Designing a minibinder against a bacterial DUF559 domain

A tryptophan flanked by arginine and lysine is the most distinctive residue of the site studied here, on a bacterial DUF559 domain-containing protein. All structures and binding effects below were computed, and would need experiments to confirm them.

Target sequence: MKKLKKYKCENCDRPINHQGKCLKCNSIVKHEREYFINHLLSKILNIEAIDHKKIQIEIKDILTKAGYYVEIEKKIKAKRSGKIDLFAERNNFSIGIEIDHSVMRWKSIDKLNTLKANLSIYILKSRNINIKRTKSRLNLIKTKTILIYLSNKHIRKINL

Starting binder, 82 residues: SKEEALAVLRAVSGDDPAKAAEMYEALQNGEYKKLKPLADYYQGDDDNPSSDDERQDTLEMYADYLGMDEASVRDLIKEAAQ

The predicted pose of the binder on its target:
């Protein structure tokens, strides 16, 4: 008897020998992530708004113009019920976005970990970042994440 | 889950897996005095103490990741701080 492959690609159902995506679907995710980093990230870094809602709207505008479907305040049931600030998707590539003030709140981390988007964007908008608490919480992030210090235009890549 | 509890214990113990494992065993055995790093992280530094909002966020993280209700977490923190 022929051995059957144990798994199917979670995106296209192609038979594969491991959990997750087949080689082609992983290549698409990598290409979309590189497109975001190379072409969209700088536009987000240039946002000068301080208000949480205005930051959300500006990000929605950037991503919608790039062809993403965008949902603001997407309901999610993580360990606690809540809403992801933005969810975006294009070409089976998903992005989850959370905006916090000066520290990465555990609820926001938990929502991104539960959503399991192909890329997570975490924005800290304050000029006065709680560096110690932010650093101590980095190991709680399980998703491929870009952490943005918006006021000083810096990023940190996590699990990338 | 055990994985989630260990993640929190690593976060409060300087990302030390051996220390986190010791604290996990202490948690399972109800030896809360061995869990001082949870109390210290909750309280913050003398120079930079946690705000009420930061303490509430940390309390909720402990409750949800350690699998305890918030009242039990408050008791744990009190005992661990002694």
């Amino acid at each position: 008897m022929k051995k059957l492959k144990k798994y199917k690609c979670e995106n296209c159902d192609r038979p594969i020998n491991h959990q997750g995506k087949c080689l082609k679907c992983n290549s698409i995710v990598k290409h979309e992530r590189e497109y975001f980093i190379n072409h969209l990230l700088s536009k987000i870094l240039n946002i000068e708004a301080i208000d949480h809602k205005k930051i959300q709207i500006e990000i929605k505008d950037i991503l919608t113009k790039a062809g993403y479907y965008v949902e603001i305040e997407k309901k999610i049931k993580a360990k606690r019920s809540g809403k992801i600030d933005l969810f975006a998707e294009r070409n089976n590539f998903s992005i989850g976005i959370e905006i916090d003030h000066s520290v990465m709140r555990w609820k926001s981390i938990d929502k991104l970990n539960t959503l399991k988007a192909n890329l997570s964007i975490y924005i800290l908008k304050s000029r006065n970042i709680n560096i110690k608490r932010t650093k101590s919480r980095l190991n709680l992030i399980k998703t491929k994440t870009i952490l943005i210090y918006l006021s000083n235009k810096h990023i940190r890549k996590i699990n990338l | 889950s055990k994985e989630e509890a260990l993640a929190v214990l690593r976060a409060v113990s300087g990302d030390d897996p051996a220390k986190a494992a010791e604290m996990y065993e202490a948690l399972q055995n109800g030896e809360y005095k061995k869990l001082k790093p949870l109390a210290d992280y909750y309280q913050g530094d003398d120079d930079n103490p946690s705000s009420d909002d930061e303490r509430q966020d940390t309390l909720e993280m402990y409750a949800d990741y350690l699998g305890m209700d918030e009242a039990s977490v408050r008791d744990l923190i009190k005992e661990a701080a002694q």

The binder's fourth helix lay against target W106, with acidic side chains reaching toward the basic residues nearby. Each round introduced mutations into the template, the best design so far, and was judged against it.

Round 1. The binder received E3Q and E60D. E3, in helix 1, had no steady target contact, while E60, in helix 4, lay against target R80 and W106 and formed salt bridges with R80 and K107. The predicted effect was negative, and the template was kept. No reliable binding pose emerged. Aspartate preserves the charge but may have been too short to reach those partners.

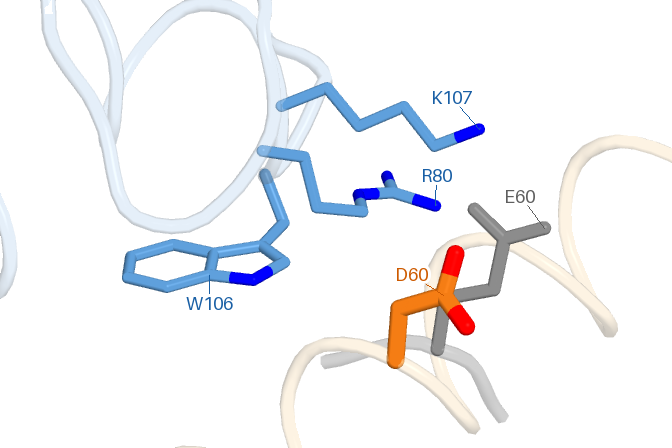
E60D beside target R80, W106 and K107, with the old side chain gray, the new one orange and target residues blue. Each close-up shows one of several predicted models, with close polar atoms joined by dashes; the text counts only contacts that most of the models share.

Round 2. E4L and E54K replaced glutamates in helices 1 and 4, which respectively paired with target K79 and hydrogen-bonded to target N130. Predicted affinity fell sharply, and the pair was dropped. The binder's placement became uncertain, perhaps because exchanging acids for a hydrocarbon and a positive charge suited this basic surface poorly.

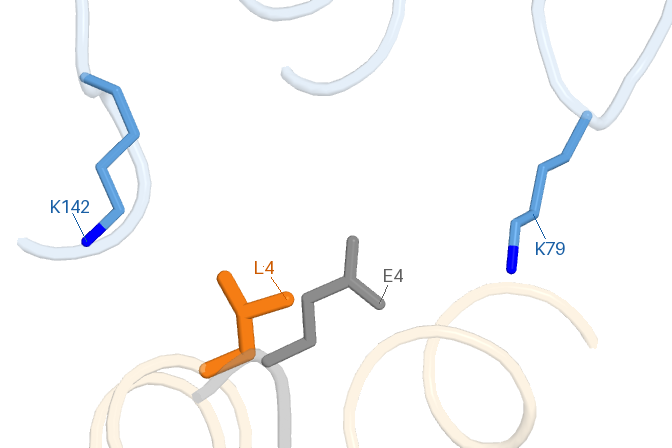
E4L with target K79 and K142.

Round 3. D57L and Y65H both altered helix 4. D57 touched target R105, hydrogen-bonded to the W106 backbone and paired with R137; Y65 rested on target K79 and W106. The mutations were predicted to destabilize the complex greatly and were discarded. No dependable pose was found. Leucine cannot make aspartate's polar bonds, and histidine offers less packing surface than tyrosine, so either could have contributed.

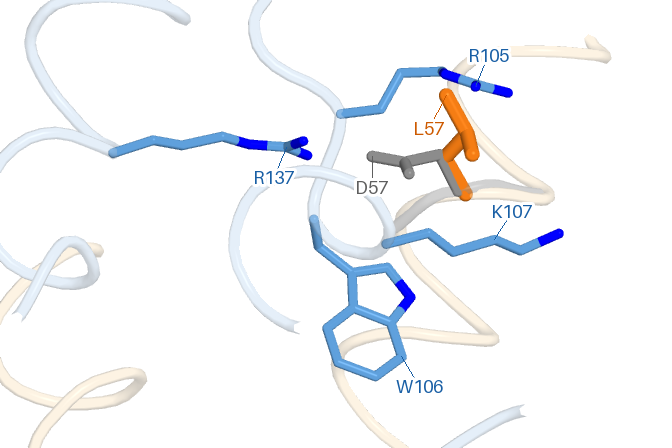
D57L overlaid on the template's pose, with target R105, W106, K107 and R137.

Round 4. N48A and S50D changed the loop before helix 4, where N48 grazed target N130 and S50 hydrogen-bonded to target R133. The predicted effect was about neutral, so the template stayed. A48 made no steady contact, and D50 formed a salt bridge with R133. Trading one exposed polar interaction for another may have gained little.

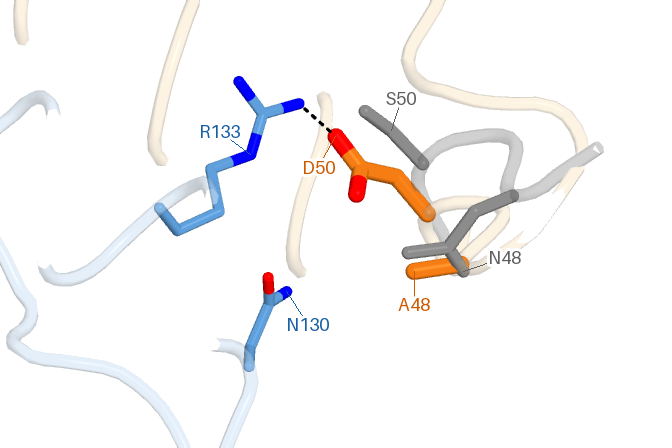
S50D and N48A with target N130 and R133.

Round 5. A11L enlarged a helix 1 residue that brushed target S136, N139 and L140, while M61V shortened a helix 4 residue lying on target W106. Predicted affinity fell steeply, and neither was retained. The variant could not be placed with confidence. Leucine may have crowded the interface, or valine, a poor helix former, may have fallen short of the tryptophan.

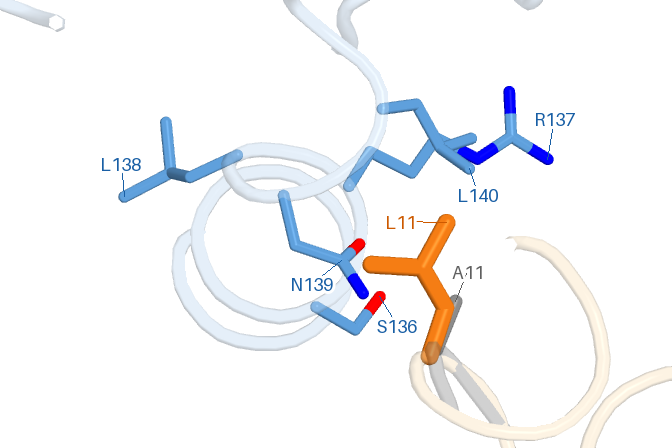
A11L overlaid on the template's pose, with target S136, R137, L138, N139 and L140.

Round 6. E4Q was combined with D64E. E4 paired with target K79; D64, in helix 4, lay against target R80 and W106 and formed a salt bridge with R80. The predicted effect was strongly negative, leaving the template unchanged. No trustworthy pose resulted. As in round 2, the charge at position 4 was gone, although the longer acid at 64 could also have been responsible.

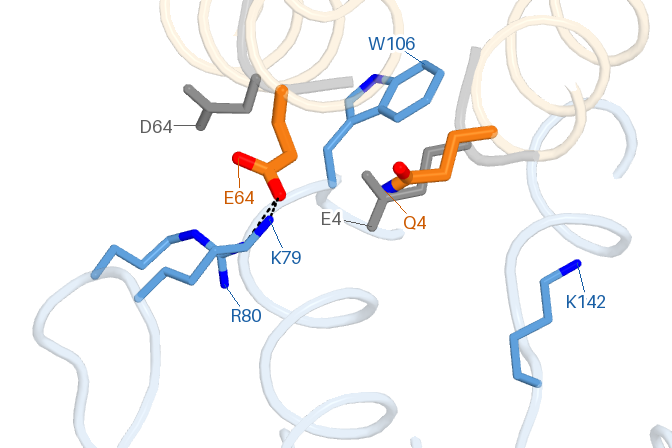
D64E and E4Q with target K79, R80, W106 and K142.

Round 7. D53E and D64N both fell in helix 4. D53 had no steady target contact, whereas D64 touched target W106 and paired with R80. Predicted affinity rose sharply, and this variant became the template. E53 likewise made no lasting contact. N64 kept only the packing on W106, while binder E60 gained a hydrogen bond to W106 and stopped packing on R80, though it kept that salt bridge. Removing a charge may have eased repulsion among neighboring binder acids, and glutamate may have steadied the helix, but the contributions were not separated.

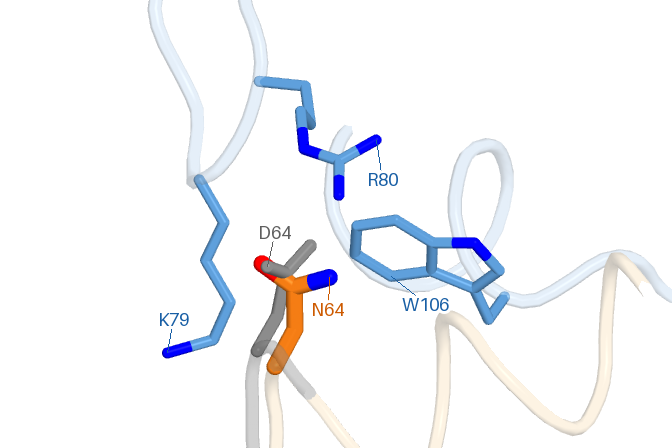
D64N with target K79, R80 and W106.

Round 8. S50K and D57E were tried next. S50 hydrogen-bonded to target R133, and D57 engaged target R105, R137 and the W106 backbone. The pair was predicted to destabilize the complex severely and was set aside. The pose was unreliable. Glutamate's extra methylene may have displaced a closely fitted carboxylate, and the lysine brought positive charge toward an arginine.

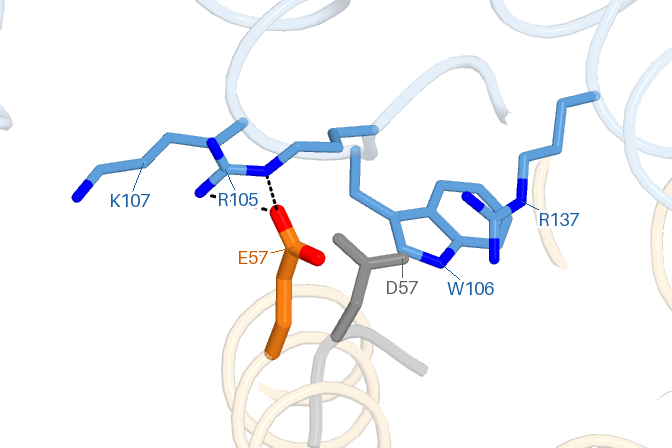
D57E with target R105, W106, K107 and R137.

Round 9. D57E was now paired with D45K, reversing the charge of a loop residue that formed a salt bridge with target K132. Predicted affinity fell a long way, and the template stood. Again no convincing pose appeared. The mutation shared with round 8 suggested that length mattered at position 57, though repulsion between binder K45 and target K132 was also plausible.

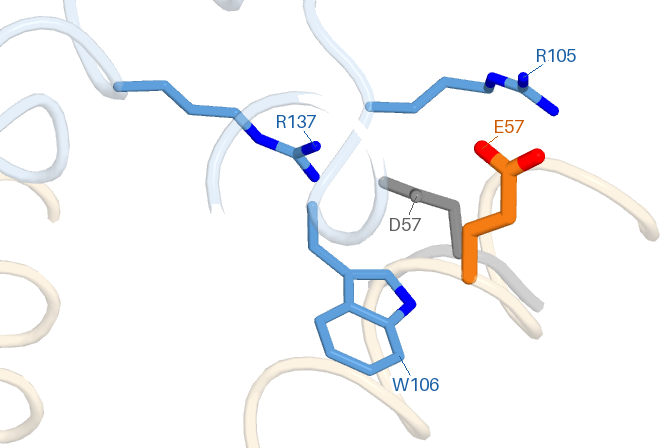
D57E overlaid on the template's pose, with target R105, W106 and R137.

Round 10. V8I and Y41L altered helices 1 and 3. V8 just reached target L140. Y41 lay against target R133 and S136, hydrogen-bonded to S136 and R137, and made a backbone hydrogen bond with R133. The predicted effect was heavily negative, so both were dropped. The binding mode was left uncertain, possibly because leucine lacks tyrosine's reach and hydroxyl group.

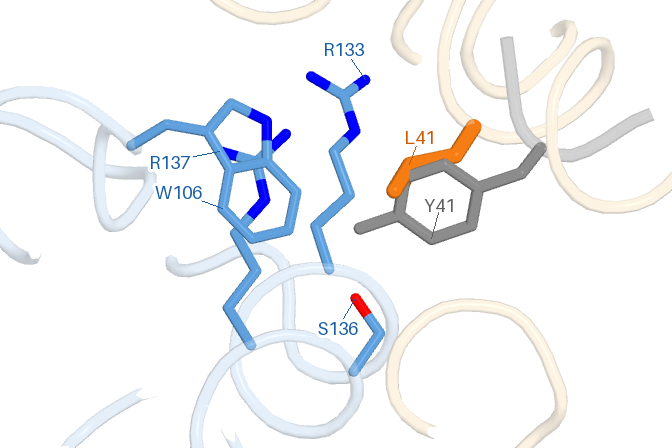
Y41L with target W106, R133, S136 and R137.

Round 11. Y41V and Y65A replaced the tyrosine bonded to target S136 and R137 and the one resting on target K79, W106 and L140. Predicted affinity fell markedly, and the template was retained. V41 only skimmed W106 and R137, A65 had no steady contact, and the binder shifted. Its D57 left R105 and R137 for R80, S50 lost R133, and A11 met W106. The large rings had probably helped hold the binder in register.

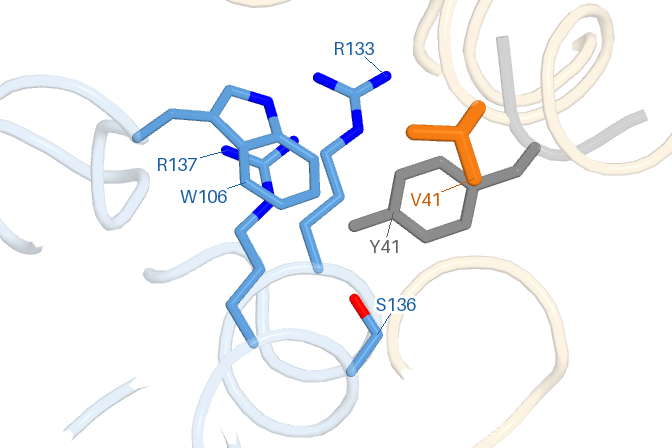
Y41V with target W106, R133, S136 and R137.

Round 12. D57Y accompanied E60D. D57 contacted target R105, W106 and R137, while E60 paired with target R80 and both touched and hydrogen-bonded to W106. These mutations were predicted to destabilize the complex substantially and were not kept. No credible pose was obtained. A bulky neutral ring at 57 and a shorter acid at 60 could each have disrupted the polar bonds around the tryptophan.

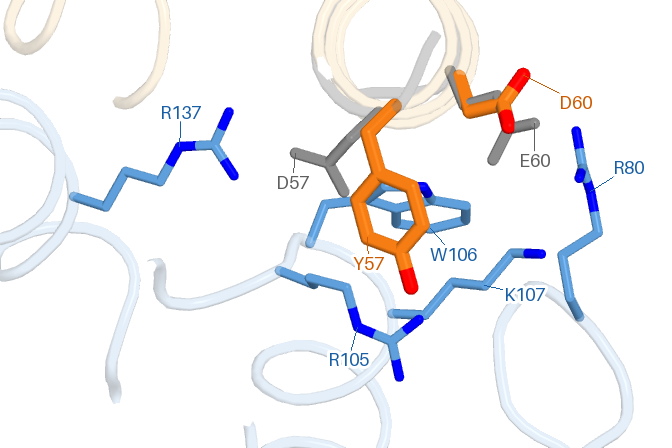
D57Y and E60D overlaid on the template's pose, with target R80, R105, W106, K107 and R137.

Round 13. E54S and M61W modified helix 4, where E54 lightly touched target V103 and N130, and M61 lay on target W106 and R137. The predicted effect was large and negative; the template remained. S54 grazed V103 and R133, and W61 added L140 to methionine's contacts. However, binder Y41 and E60 lost their hydrogen bonds to S136 and W106 respectively, and Y65 left L140. The bulky indole may have displaced its neighbors, although the lost acid could also have mattered.

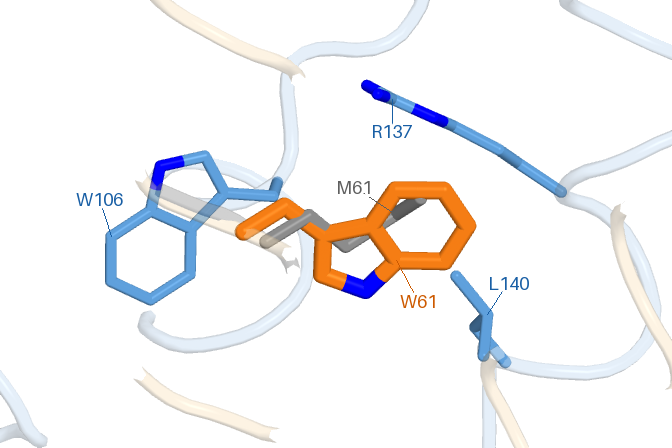
M61W with target W106, R137 and L140.

Round 14. D15G and D45H replaced loop aspartates, the first brushing target N139 and the second paired with target K132. Predicted affinity fell considerably, and both were discarded. Neither new residue made steady contact. Binder E60 also lost its hydrogen bond to W106, and Y65 its packing on K79. Weaker attraction to the basic surface was a likely cause, though it did not readily explain those distant changes.

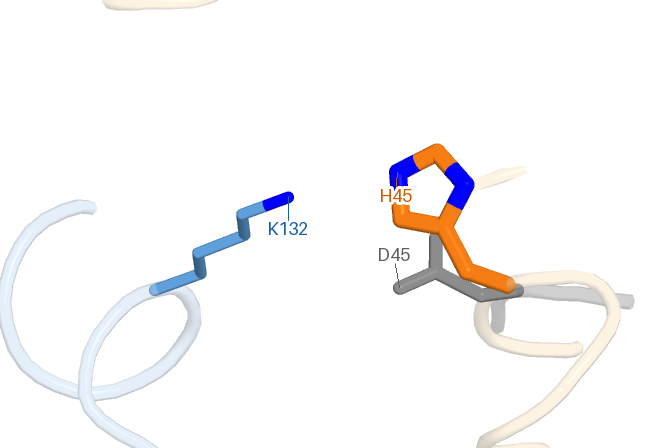
D45H with target K132.

Round 15. D45E and S50K changed the loop residues that paired with target K132 and hydrogen-bonded to target R133, respectively. The mutations were predicted to stabilize the complex and were adopted. Binder E45 and E54 now formed salt bridges with R133, and a backbone hydrogen bond to that arginine came from N48 instead of Y41, which also stopped packing on it. K50 sat close to R133 despite their like charges, so the surrounding acids may have outweighed that repulsion. The result also made D57E the likelier cause of the loss in round 8.

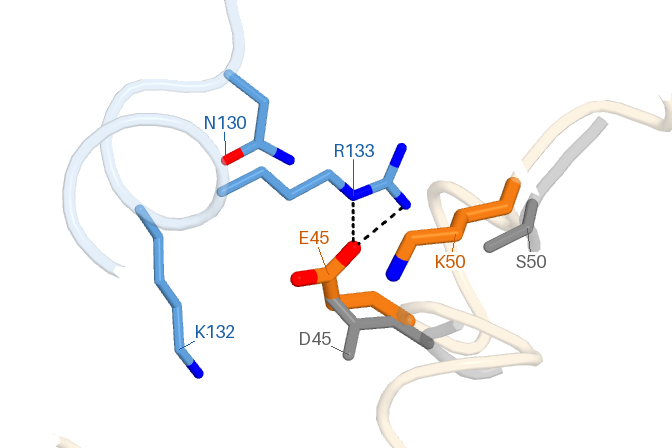
D45E and S50K with target N130, K132 and R133.

The best design carried D45E, S50K, D53E and D64N. Its interface was modelled with confidence, and its predicted affinity was far above that of the starting binder.

Final sequence: SKEEALAVLRAVSGDDPAKAAEMYEALQNGEYKKLKPLADYYQGEDDNPKSDEERQDTLEMYANYLGMDEASVRDLIKEAAQ

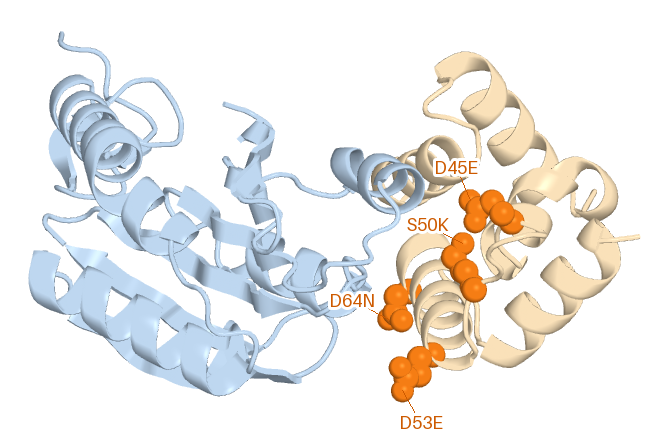
The final complex, with the target pale blue, the binder pale orange and side chains that differ from the start as orange spheres.

Because mutations came in pairs, individual preferences remained inferences. The predictions favored surrounding target W106 with a flexible methionine at binder position 61, tyrosine at 65 and neutral asparagine at 64, with another tyrosine at 41 bonding to target S136 and R137. They also favored acids of the appropriate length: aspartate at 57 for target R137 and the W106 backbone, glutamate at 60 for R80 and K107, glutamate at 4 for K79, and glutamates at 45 and 54 for R133. Position 50 appeared tolerant of either charge. The changes to avoid, on these predictions, were shrinking the tyrosines, resizing positions 57, 60 or 61, and removing the acids at 4, 45 or 54.